# Designing an antibody Fv against cystatin-B: a review of the interface

## The tyrosine and its surroundings

The most distinctive feature of this site is a tyrosine that follows a proline and a valine in a short helical stretch of the target, cystatin-B from Cyprinoidei. The binder is an antibody Fv, a heavy-chain and a light-chain variable domain. Every structure and every outcome below comes from computation; nothing here has been measured in a laboratory. Residues are numbered sequentially along each chain shown, not by an antibody scheme.

Target sequence: MPGGFTSVRPVTPEVTNICLKVKSDIEEKAGTNFEVYTPLSFASQVVQGTNYRVKVNVGGDACVHAMIFEALPVYGGKLTVTRVQYPKSLCDPLIRF

Starting design: VH: QVQLVQSGAEVKKPGSSVKVSCKASGGSVSDFVVSWVRQAPGQGLEWMGWILLIVDTTNYAQKFQGRVIITADESSNTAYMELNSLKSEDTAVYYCAKVGVDYEESSKSDAIEWLDIWGQGTMVTVSS VL: DIVLTQTPLSLPVSLGDQASISCRSSQSLVYSNGNNSLHWYLQKPGQSPKLLIYKASTRASGVPDRFSGSGSGTDFTLKISRVEAEDLGVYFCSQWLESTPVTFGAGTKLELK

Backbone model:
């Protein structure tokens, strides 16, 4: 299924680590720092890397939705936060921006 | 499904430049690699270079290094190939193509890529 | 650069014939996971090339099952079980190993006798 996002599923250790690595970039785009930062779920899309659309709980019912691109090693392997939606609620569906 | 529509045919004089456009629909030009390939009349295919806009990275075939500039613009969803210092040998049909990719998460360094969706081609004729 | 040698360069056929096209690579195109970075394109008269087969043997979407690709490493074959008029044109093999320059075979013209 090249080119489409997968269904939403719970985060893996790898996706959790990706979210942790880009926390400050997400905070910058959201305009605030998060004392609570718990990745919950994601969908992914294969391109010349992987686009991750993630839901991260940031305390109580509050969430952030973010788009994170992880380039393939041949393209440098860099993580780039491309979009952030904040505030979101826990029940807000993780859909395409 | 991604589609690529290229700009129209051009006639150019030697020493001038041409800029061919490649407009994407059904996907964002920033999300995939756009590659450029040309075909001289009656000849085979020759790779020119590619761009991956989301990480602002380009790669050019050595033959065209210094003469080719490949760019993309997210707001117009369009990739461009500019070829400078044109010679009669540059007479060709120029194609853009979306690069397809397949890899396993456990072996990302073994990614396989191909020219998935092609534009319709742009004839560039260089004559005096 | 990796050289791809196609044989034959011209393949005259009658409709309904089997056709077989060879592509030989100057170096191995197989990764350790068994996948091959070898692809086939068909360029019909007056048209752009179109993807036919990728990863040596996987048919692109919408490609009829009369097309099949096989081979691994350096020797690859494209077969057409029953040639139809819409199959006429030039077939190119191509490789894109590990971000090396993309190269193409010279093409095989499938044409009516």
């Amino acid at each position: 299924m090249p080119g489409g996002f997968t269904s939403v599923r719970p985060v893996t250790p790898e996706v959790t680590n990706i979210c942790l690595k880009v926390k400050s970039d997400i905070e910058e785009k959201a305009g605030t720092n998060f004392e609570v930062y718990t990745p919950l779920s994601f969908a992914s899309q294969v391109v010349q890397g992987t686009n991750y659309r993630v839901k991260v709980n940031v305390g109580g019912d509050a969430c952030v939705h973010a788009m994170i691109f992880e380039a393939l090693p041949v393209y440098g392997g860099k993580l780039t936060v491309t979009r952030v939606q904040y505030p979101k609620s826990l029940c807000d569906p993780l859909i395409r921006f | 499904q991604v589609q690529l529509v290229q700009s129209g045919a051009e006639v150019k004089k030697p020493g001038s430049s041409v800029k061919v456009s490649c407009k994407a629909s059904g996907g964002s030009v920033s999300d995939f690699v756009v590659s450029w390939v040309r075909q001289a009349p009656g000849q085979g295919l020759e790779w020119m270079g590619w761009i991956l806009l989301i990480v602002d990275t380009t790669n050019y075939a050595q033959k065209f290094q210094g003469r080719v500039i490949i760019t993309a613009d997210e707001s117009s969803n369009t990739a461009y190939m500019e070829l400078n210092s044109l010679k009669s040998e540059d007479t060709a049909v120029y194609y853009c193509a979306k690069v397809g990719v397949d890899y396993e998460e456990s072996s990302k360094s073994d990614a396989i890529e191909w020219l998935d969706i092609w534009g319709q081609g742009t004839m560039v004729t260089v004559s005096s | 650069d990796i050289v791809l040698t196609q044989t034959p360069l011209s393949l005259p056929v009658s409709l309904g014939d089997q056709a077989s096209i060879s592509c030989r690579s100057s170096q191995s195109l197989v990764y350790s996971n068994g996948n091959n970075s070898l692809h086939w394109y068909l360029q019909k008269p007056g048209q752009s090339p179109k993807l036919l087969i990728y990863k040596a043997s996987t048919r692109a979407s919408g490609v009829p099952d009369r097309f099949s690709g096989s081979g691994s490493g350096t020797d690859f074959t494209l077969k057409i079980s029953r040639v139809e008029a819409e199959d006429l044109g030039v077939y190119f093999c191509s490789q894109w190993l590990e971000s090396t320059p993309v190269t193409f075979g010279a093409g095989t013209k499938l044409e009516l006798k």

The tyrosine is target Y75. In the starting model, heavy-chain V33 (CDR-H1), W50 and L52 (CDR-H2) and E113 (CDR-H3) all contact it. Nearby, heavy-chain I54 and V55 lie against target F69, and heavy-chain V99 makes a backbone hydrogen bond to target Q48. Heavy-chain Y103 reaches target V46, L72, G49 and T50, while heavy-chain K108 forms salt bridges with target E14 and E70. The site is therefore mostly greasy, with an acidic patch at one side. Each trial below is compared with the baseline, the best design so far.

## The Q48 and Y75 surface

Trial 1 makes two CDR-H3 mutations, heavy-chain V101R and E113I. The pair is predicted to stabilize the complex, and it becomes the baseline. V101 sits against target V47 and Q48; R101 keeps Q48, adds L72, and its side chain hydrogen-bonds to the backbone of V47. E113 gives up hydrogen bonds to Q48 and Y75, and I113 instead rests on V74 and Y75. A greasy side chain probably suits that spot better than a charged one, but the pose also shifts, and the two effects cannot be separated.

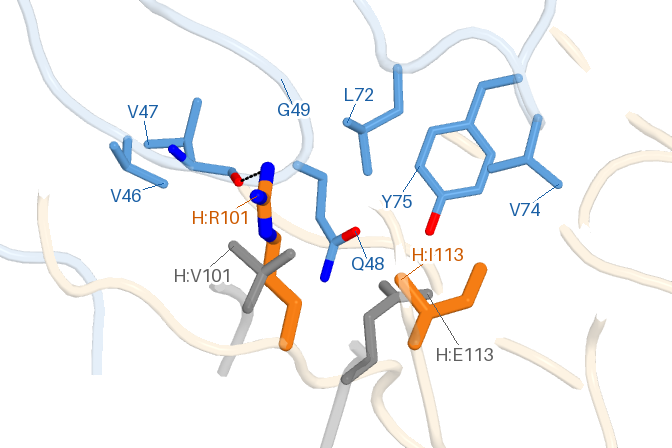
Heavy-chain V101R and E113I beside target V46, V47, Q48, G49, L72, V74 and Y75, with the old side chains gray, the new ones orange and the target's residues blue. Here and below, any dashes link polar atoms that lie close in one sampled model; a bond that most other predictions lack is treated as absent in the text.

Trial 2 combines heavy-chain L52F in CDR-H2 with light-chain Y31L in CDR-L1. The result is expected to be a stronger binder and is carried forward. L52 touches target F69 and Y75; F52 holds both and adds Q48. Position 31 of the light chain has no steady target contact before or after, so the larger aromatic ring at 52 is the likelier contributor, though no variant isolates it.

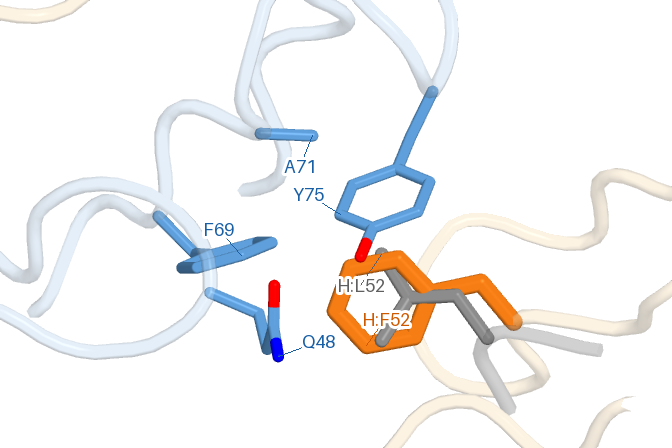
Heavy-chain L52F beside target Q48, F69, A71 and Y75.

## The acidic patch and the target's first residues

Trial 3 pairs two CDR-H3 mutations, heavy-chain Y103D and K108R. Together they are predicted to destabilize the complex severely, so the baseline stays. In the baseline, Y103 lies against target M1, P2, V46 and V47, and K108 bridges E14 and E70 while touching P73. The variant has no reliably modelled placement, so its contacts cannot be read. R108 would keep the positive charge; D103 would put a negative charge among greasy residues, which may be the greater problem.

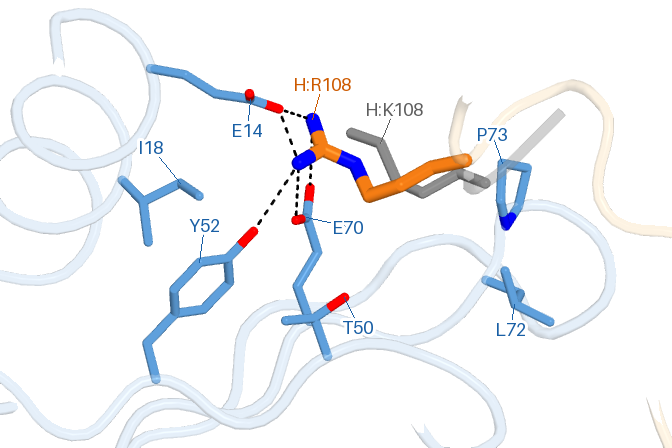
Heavy-chain K108R beside target E14, I18, T50, Y52, E70, L72 and P73.

Trial 4 changes heavy-chain W50A in CDR-H2 and R101W in CDR-H3. It ranks far lower, and the baseline is unchanged. W50 covers target Y75, while R101 bonds to the backbone of V47 and touches Q48 and L72. Again the model settles on no dependable pose. Alanine is too small to replace the tryptophan's surface, and tryptophan lacks arginine's charge; either loss could contribute.

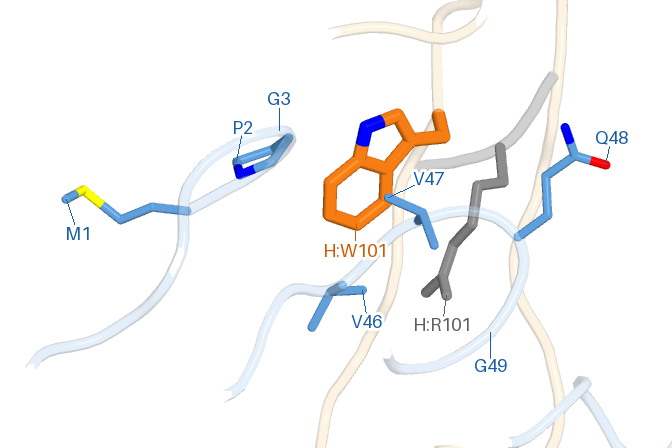
Heavy-chain R101W beside target M1, P2, G3, V46, V47, Q48 and G49.

Trial 5 brings four mutations: heavy-chain F52L and D56N in CDR-H2, heavy-chain Y103D in CDR-H3, and light-chain E98L in CDR-L3. The set is expected to hurt badly and is not kept. F52 spans target Q48, F69 and Y75, Y103 covers M1, P2, V46 and V47, and E98 touches P73 and V74; D56 only grazes K78. The variant's pose is too uncertain to show what replaces them. The charge of D103 is again a plausible liability, but four changes at once leave the blame shared.

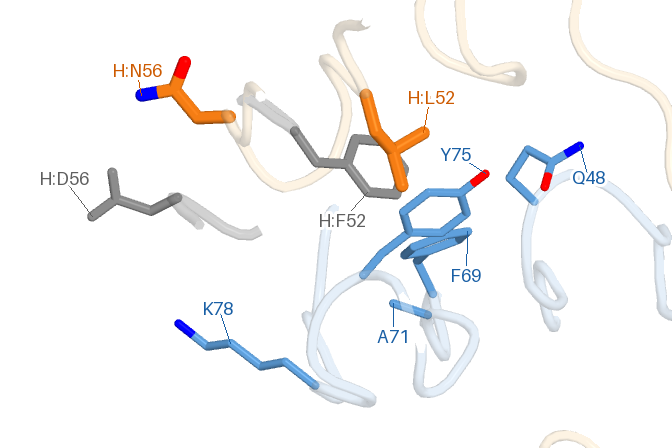
Heavy-chain F52L and D56N beside target Q48, F69, A71, Y75 and K78.

Trial 6 makes four conservative CDR-H3 mutations, heavy-chain V99L, Y103F, E105D and I113L. This variant is expected to be a much weaker binder, and the baseline holds. F103 still nestles against target P2, G3, V46 and V47, and D105, like E105, makes only marginal contact with V46. L99, however, loses V99's backbone hydrogen bond to Q48, and L113 has a looser hold on Y75 than I113, without its contact to V74. Losing the Q48 bond is a reasonable suspect, though heavy-chain T57 gains a hydrogen bond to the backbone of Y75.

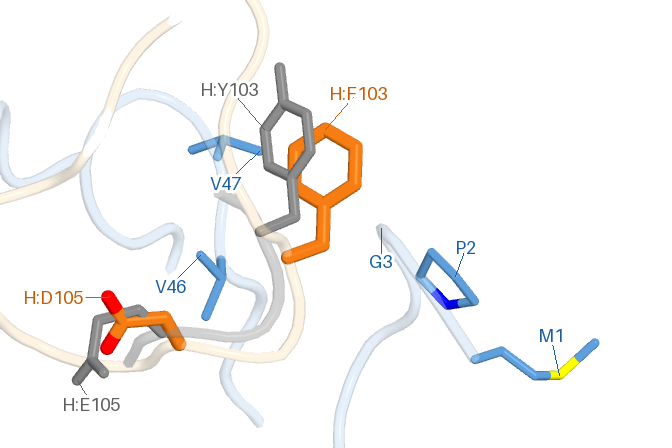
Heavy-chain Y103F and E105D beside target M1, P2, G3, V46 and V47.

## F69 and the M1 to G3 end

Trial 7 tests heavy-chain I54L in CDR-H2 with Y103L in CDR-H3. The pair ranks higher and becomes the baseline. L54 stays against target F69 but releases T82. L103 gives up M1 and V47, keeps P2 and V46, and meets G3. Heavy-chain R101 now also hydrogen-bonds to the backbone of G49, which may offset the smaller side chain at 103. Neither mutation can claim the gain alone.

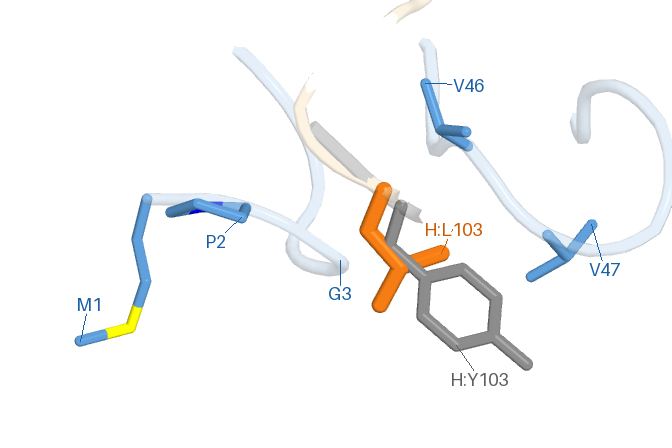
Heavy-chain Y103L beside target M1, P2, G3, V46 and V47.

Trial 8 restores tyrosine with heavy-chain L103Y and adds light-chain E98G in CDR-L3. It ranks level with the baseline, which is retained. Y103 recovers target M1 and V47 but leaves G3. G98 has only a faint contact with V74, where E98 has a firm one. R101 regains Q48 but drops V46 and its bond to the backbone of G49. Gains and losses look roughly balanced.

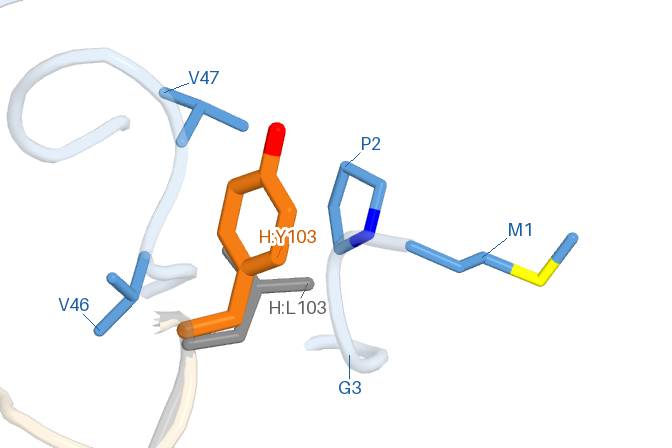
Heavy-chain L103Y beside target M1, P2, G3, V46 and V47.

## Q48, Y75 and the K78 edge

Trial 9 introduces two large aromatics in CDR-H3, heavy-chain V99Y and E105W. The pair is expected to hurt binding strongly, and the baseline remains. Y99 keeps the backbone hydrogen bond to target Q48 and adds contact with Y75, where light-chain W96 also arrives. W105 finds no steady partner on the target. The contacts do not account for so large a drop; a big greasy side chain without a partner may be part of it.

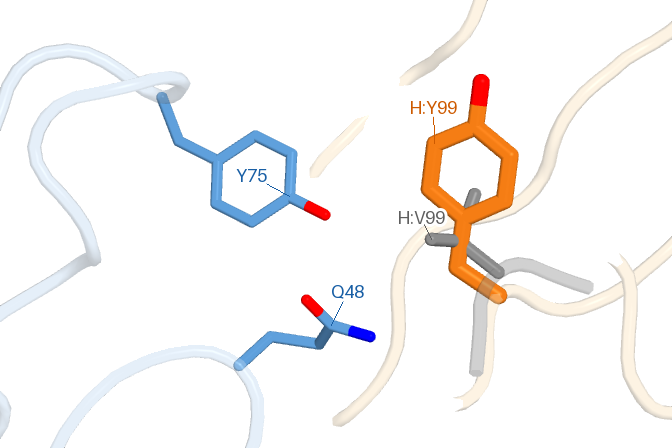
Heavy-chain V99Y beside target Q48 and Y75.

Trial 10 joins heavy-chain F52W in CDR-H2 to R101L in CDR-H3. The variant is predicted to destabilize the complex greatly, so it is set aside. F52 touches target Q48, F69 and Y75, and R101 hydrogen-bonds to the backbones of V47 and G49. No trustworthy pose emerges. Leucine cannot make arginine's side-chain hydrogen bonds, a likely cost, while the effect of the larger ring at 52 stays unresolved.

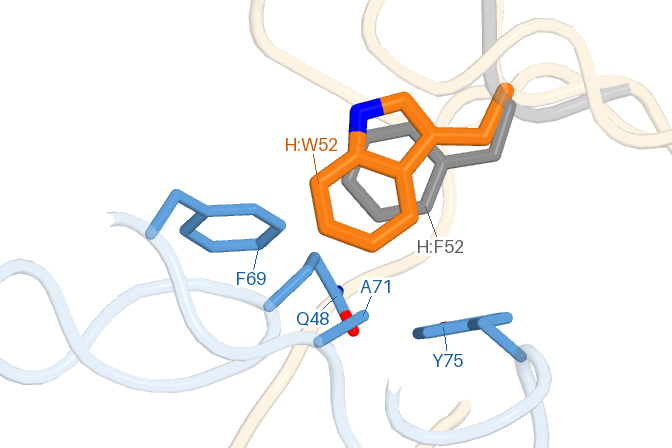
Heavy-chain F52W, laid onto the earlier design's pose, beside target Q48, F69, A71 and Y75.

Trial 11 alters heavy-chain V55N in CDR-H2 and I113V in CDR-H3. It ranks far lower, leaving the baseline in place. On paper, N55 gains a good deal: it keeps target F69, touches K78, and forms hydrogen bonds with K78 and T80. V113 still meets V74, as I113 does. The modelled contacts do not explain this result, a reminder that added hydrogen bonds need not bring a better prediction.

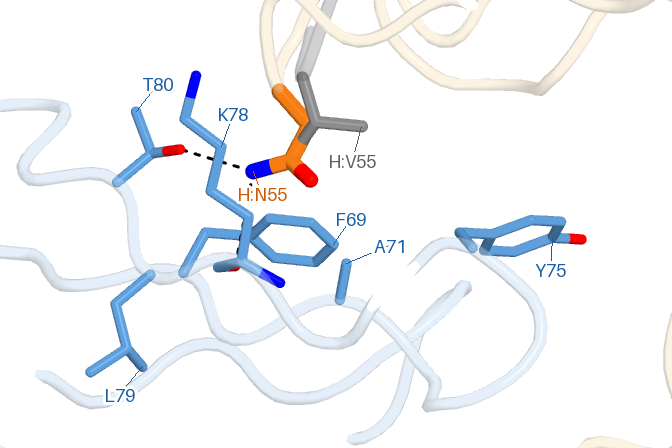
Heavy-chain V55N beside target F69, A71, Y75, K78, L79 and T80.

Trial 12 returns to heavy-chain V99Y, now with S109R, also in CDR-H3. The outcome is a tie, and the baseline stays. Y99 again keeps its backbone bond to target Q48 and reaches Y75, with light-chain W96 joining on V74 and Y75. Position 109 has no steady contact either way. Since Y99 is tolerated here, W105 becomes the stronger suspect in trial 9.

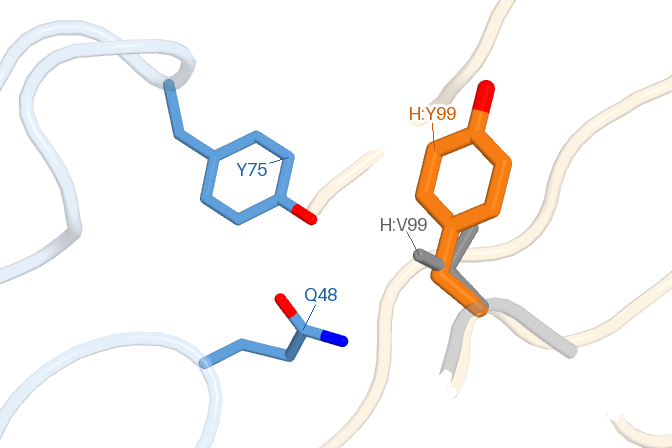
Heavy-chain V99Y, from the pairing with S109R, beside target Q48 and Y75.

## The core of the heavy-chain contact

Trial 13 makes two CDR-H3 mutations, heavy-chain R101N and I113Y. The variant is expected to be a far weaker binder, and the baseline is kept. R101 touches target V46 and L72 and bonds to the backbones of V47 and G49; I113 sits on V74. The model offers no firm placement. Asparagine is shorter and uncharged, so it may not reach what arginine reaches, but the tyrosine at 113 could matter equally.

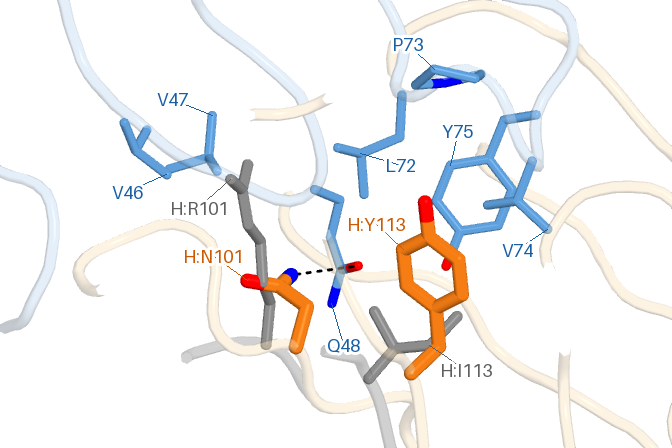
Heavy-chain R101N and I113Y beside target V46, V47, Q48, L72, P73, V74 and Y75.

Trial 14 places polar groups at two greasy positions, heavy-chain V33T in CDR-H1 and F52K in CDR-H2. The pair is predicted to destabilize the complex heavily and is not carried forward. V33 contacts target Y75, and F52 contacts Q48, F69 and Y75. The variant's pose is unreliable. A charged lysine probably suits the neighbourhood of two aromatic target residues poorly, although threonine's share is unknown.

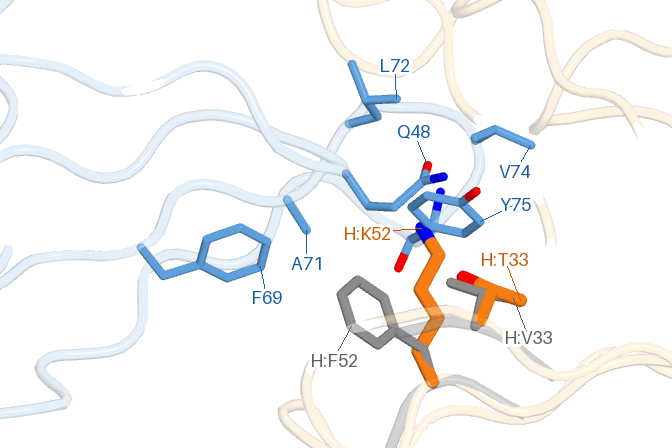
Heavy-chain F52K and V33T, laid onto the earlier design's pose, beside target Q48, F69, A71, L72, V74 and Y75.

Trial 15 gathers heavy-chain V99Y, L103Y and S106Q, all in CDR-H3, with light-chain E98G in CDR-L3. The combination is expected to help, and it becomes the baseline. Y99 keeps its backbone bond to target Q48 and adds Y75; Y103 covers M1, P2, V46 and V47. Q106 has no steady contact, and G98 only skims V74. R101 loses its bond to the backbone of G49 but regains Q48. Two aromatics on greasy surface may work together, though Q106 is also new.

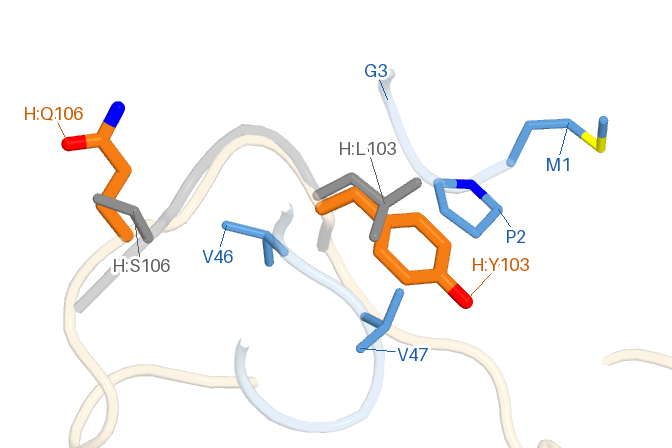
Heavy-chain L103Y and S106Q beside target M1, P2, G3, V46 and V47.

Trial 16 swaps heavy-chain F52M in CDR-H2 and I113L in CDR-H3. It ranks lower, and the baseline stands. M52 keeps target F69 and Y75 and gains A71 but loses Q48. L113 touches V74 and Y75, where I113 touches only Y75, yet Y99 loses its contact with Y75. Losing the aromatic ring at 52 may weaken the fit, but the two mutations are not separated.

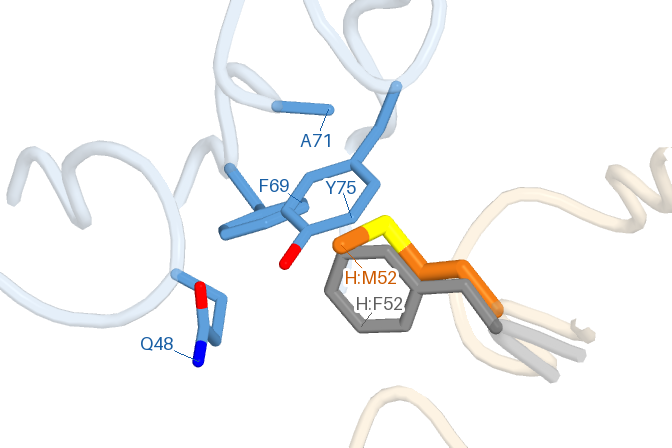
Heavy-chain F52M beside target Q48, F69, A71 and Y75.

## The assembled interface

The best design overall is the one from trial 15, which ranks far higher than the starting design.

Final design: VH: QVQLVQSGAEVKKPGSSVKVSCKASGGSVSDFVVSWVRQAPGQGLEWMGWIFLLVDTTNYAQKFQGRVIITADESSNTAYMELNSLKSEDTAVYYCAKYGRDYEEQSKSDAIIWLDIWGQGTMVTVSS VL: DIVLTQTPLSLPVSLGDQASISCRSSQSLVLSNGNNSLHWYLQKPGQSPKLLIYKASTRASGVPDRFSGSGSGTDFTLKISRVEAEDLGVYFCSQWLGSTPVTFGAGTKLELK

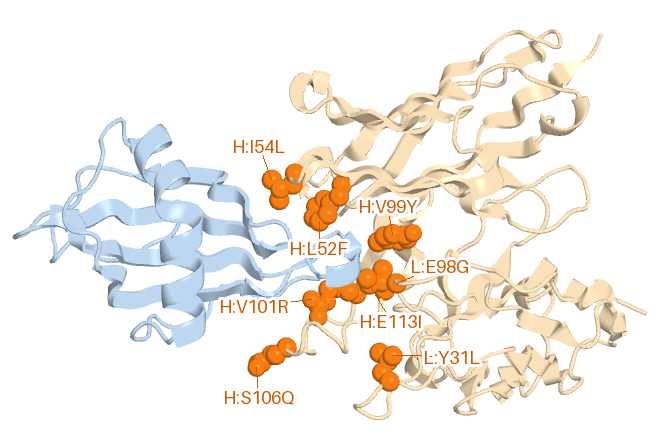
The whole final complex, with the target pale blue, the binder pale orange and the side chains that differ from the start shown as orange spheres.

## What this target wants from a binder

The predictions favor a greasy, aromatic-rich surface around target Y75 and F69. Heavy-chain position 52 does best as phenylalanine; leucine, methionine, tryptophan and lysine all appear in lower-ranked variants, always alongside other mutations. W50 and V33 also cover Y75, and their single replacements, alanine and threonine, fall in poor combinations. At 113, isoleucine is the favored choice, while leucine, valine and tyrosine occur only in variants that rank lower.

Target Q48 wants the backbone hydrogen bond from heavy-chain 99. Valine and tyrosine both preserve it, and tyrosine adds contact with Y75. At 101, arginine is favored for its side-chain bond to the backbone of V47; tryptophan, leucine and asparagine have no success there, though never tested alone.

Near target M1, P2 and V46, position 103 accepts tyrosine or leucine, while aspartate appears only in strongly disfavored sets. Lysine at 108 matches the acidic E14 and E70; arginine there remains unresolved, because its one trial also carries D103. The predictions advise against charge on the greasy surface, an unpartnered tryptophan at 105, and asparagine at 55 merely for extra hydrogen bonds, with the caution that each of these comes from combined mutations.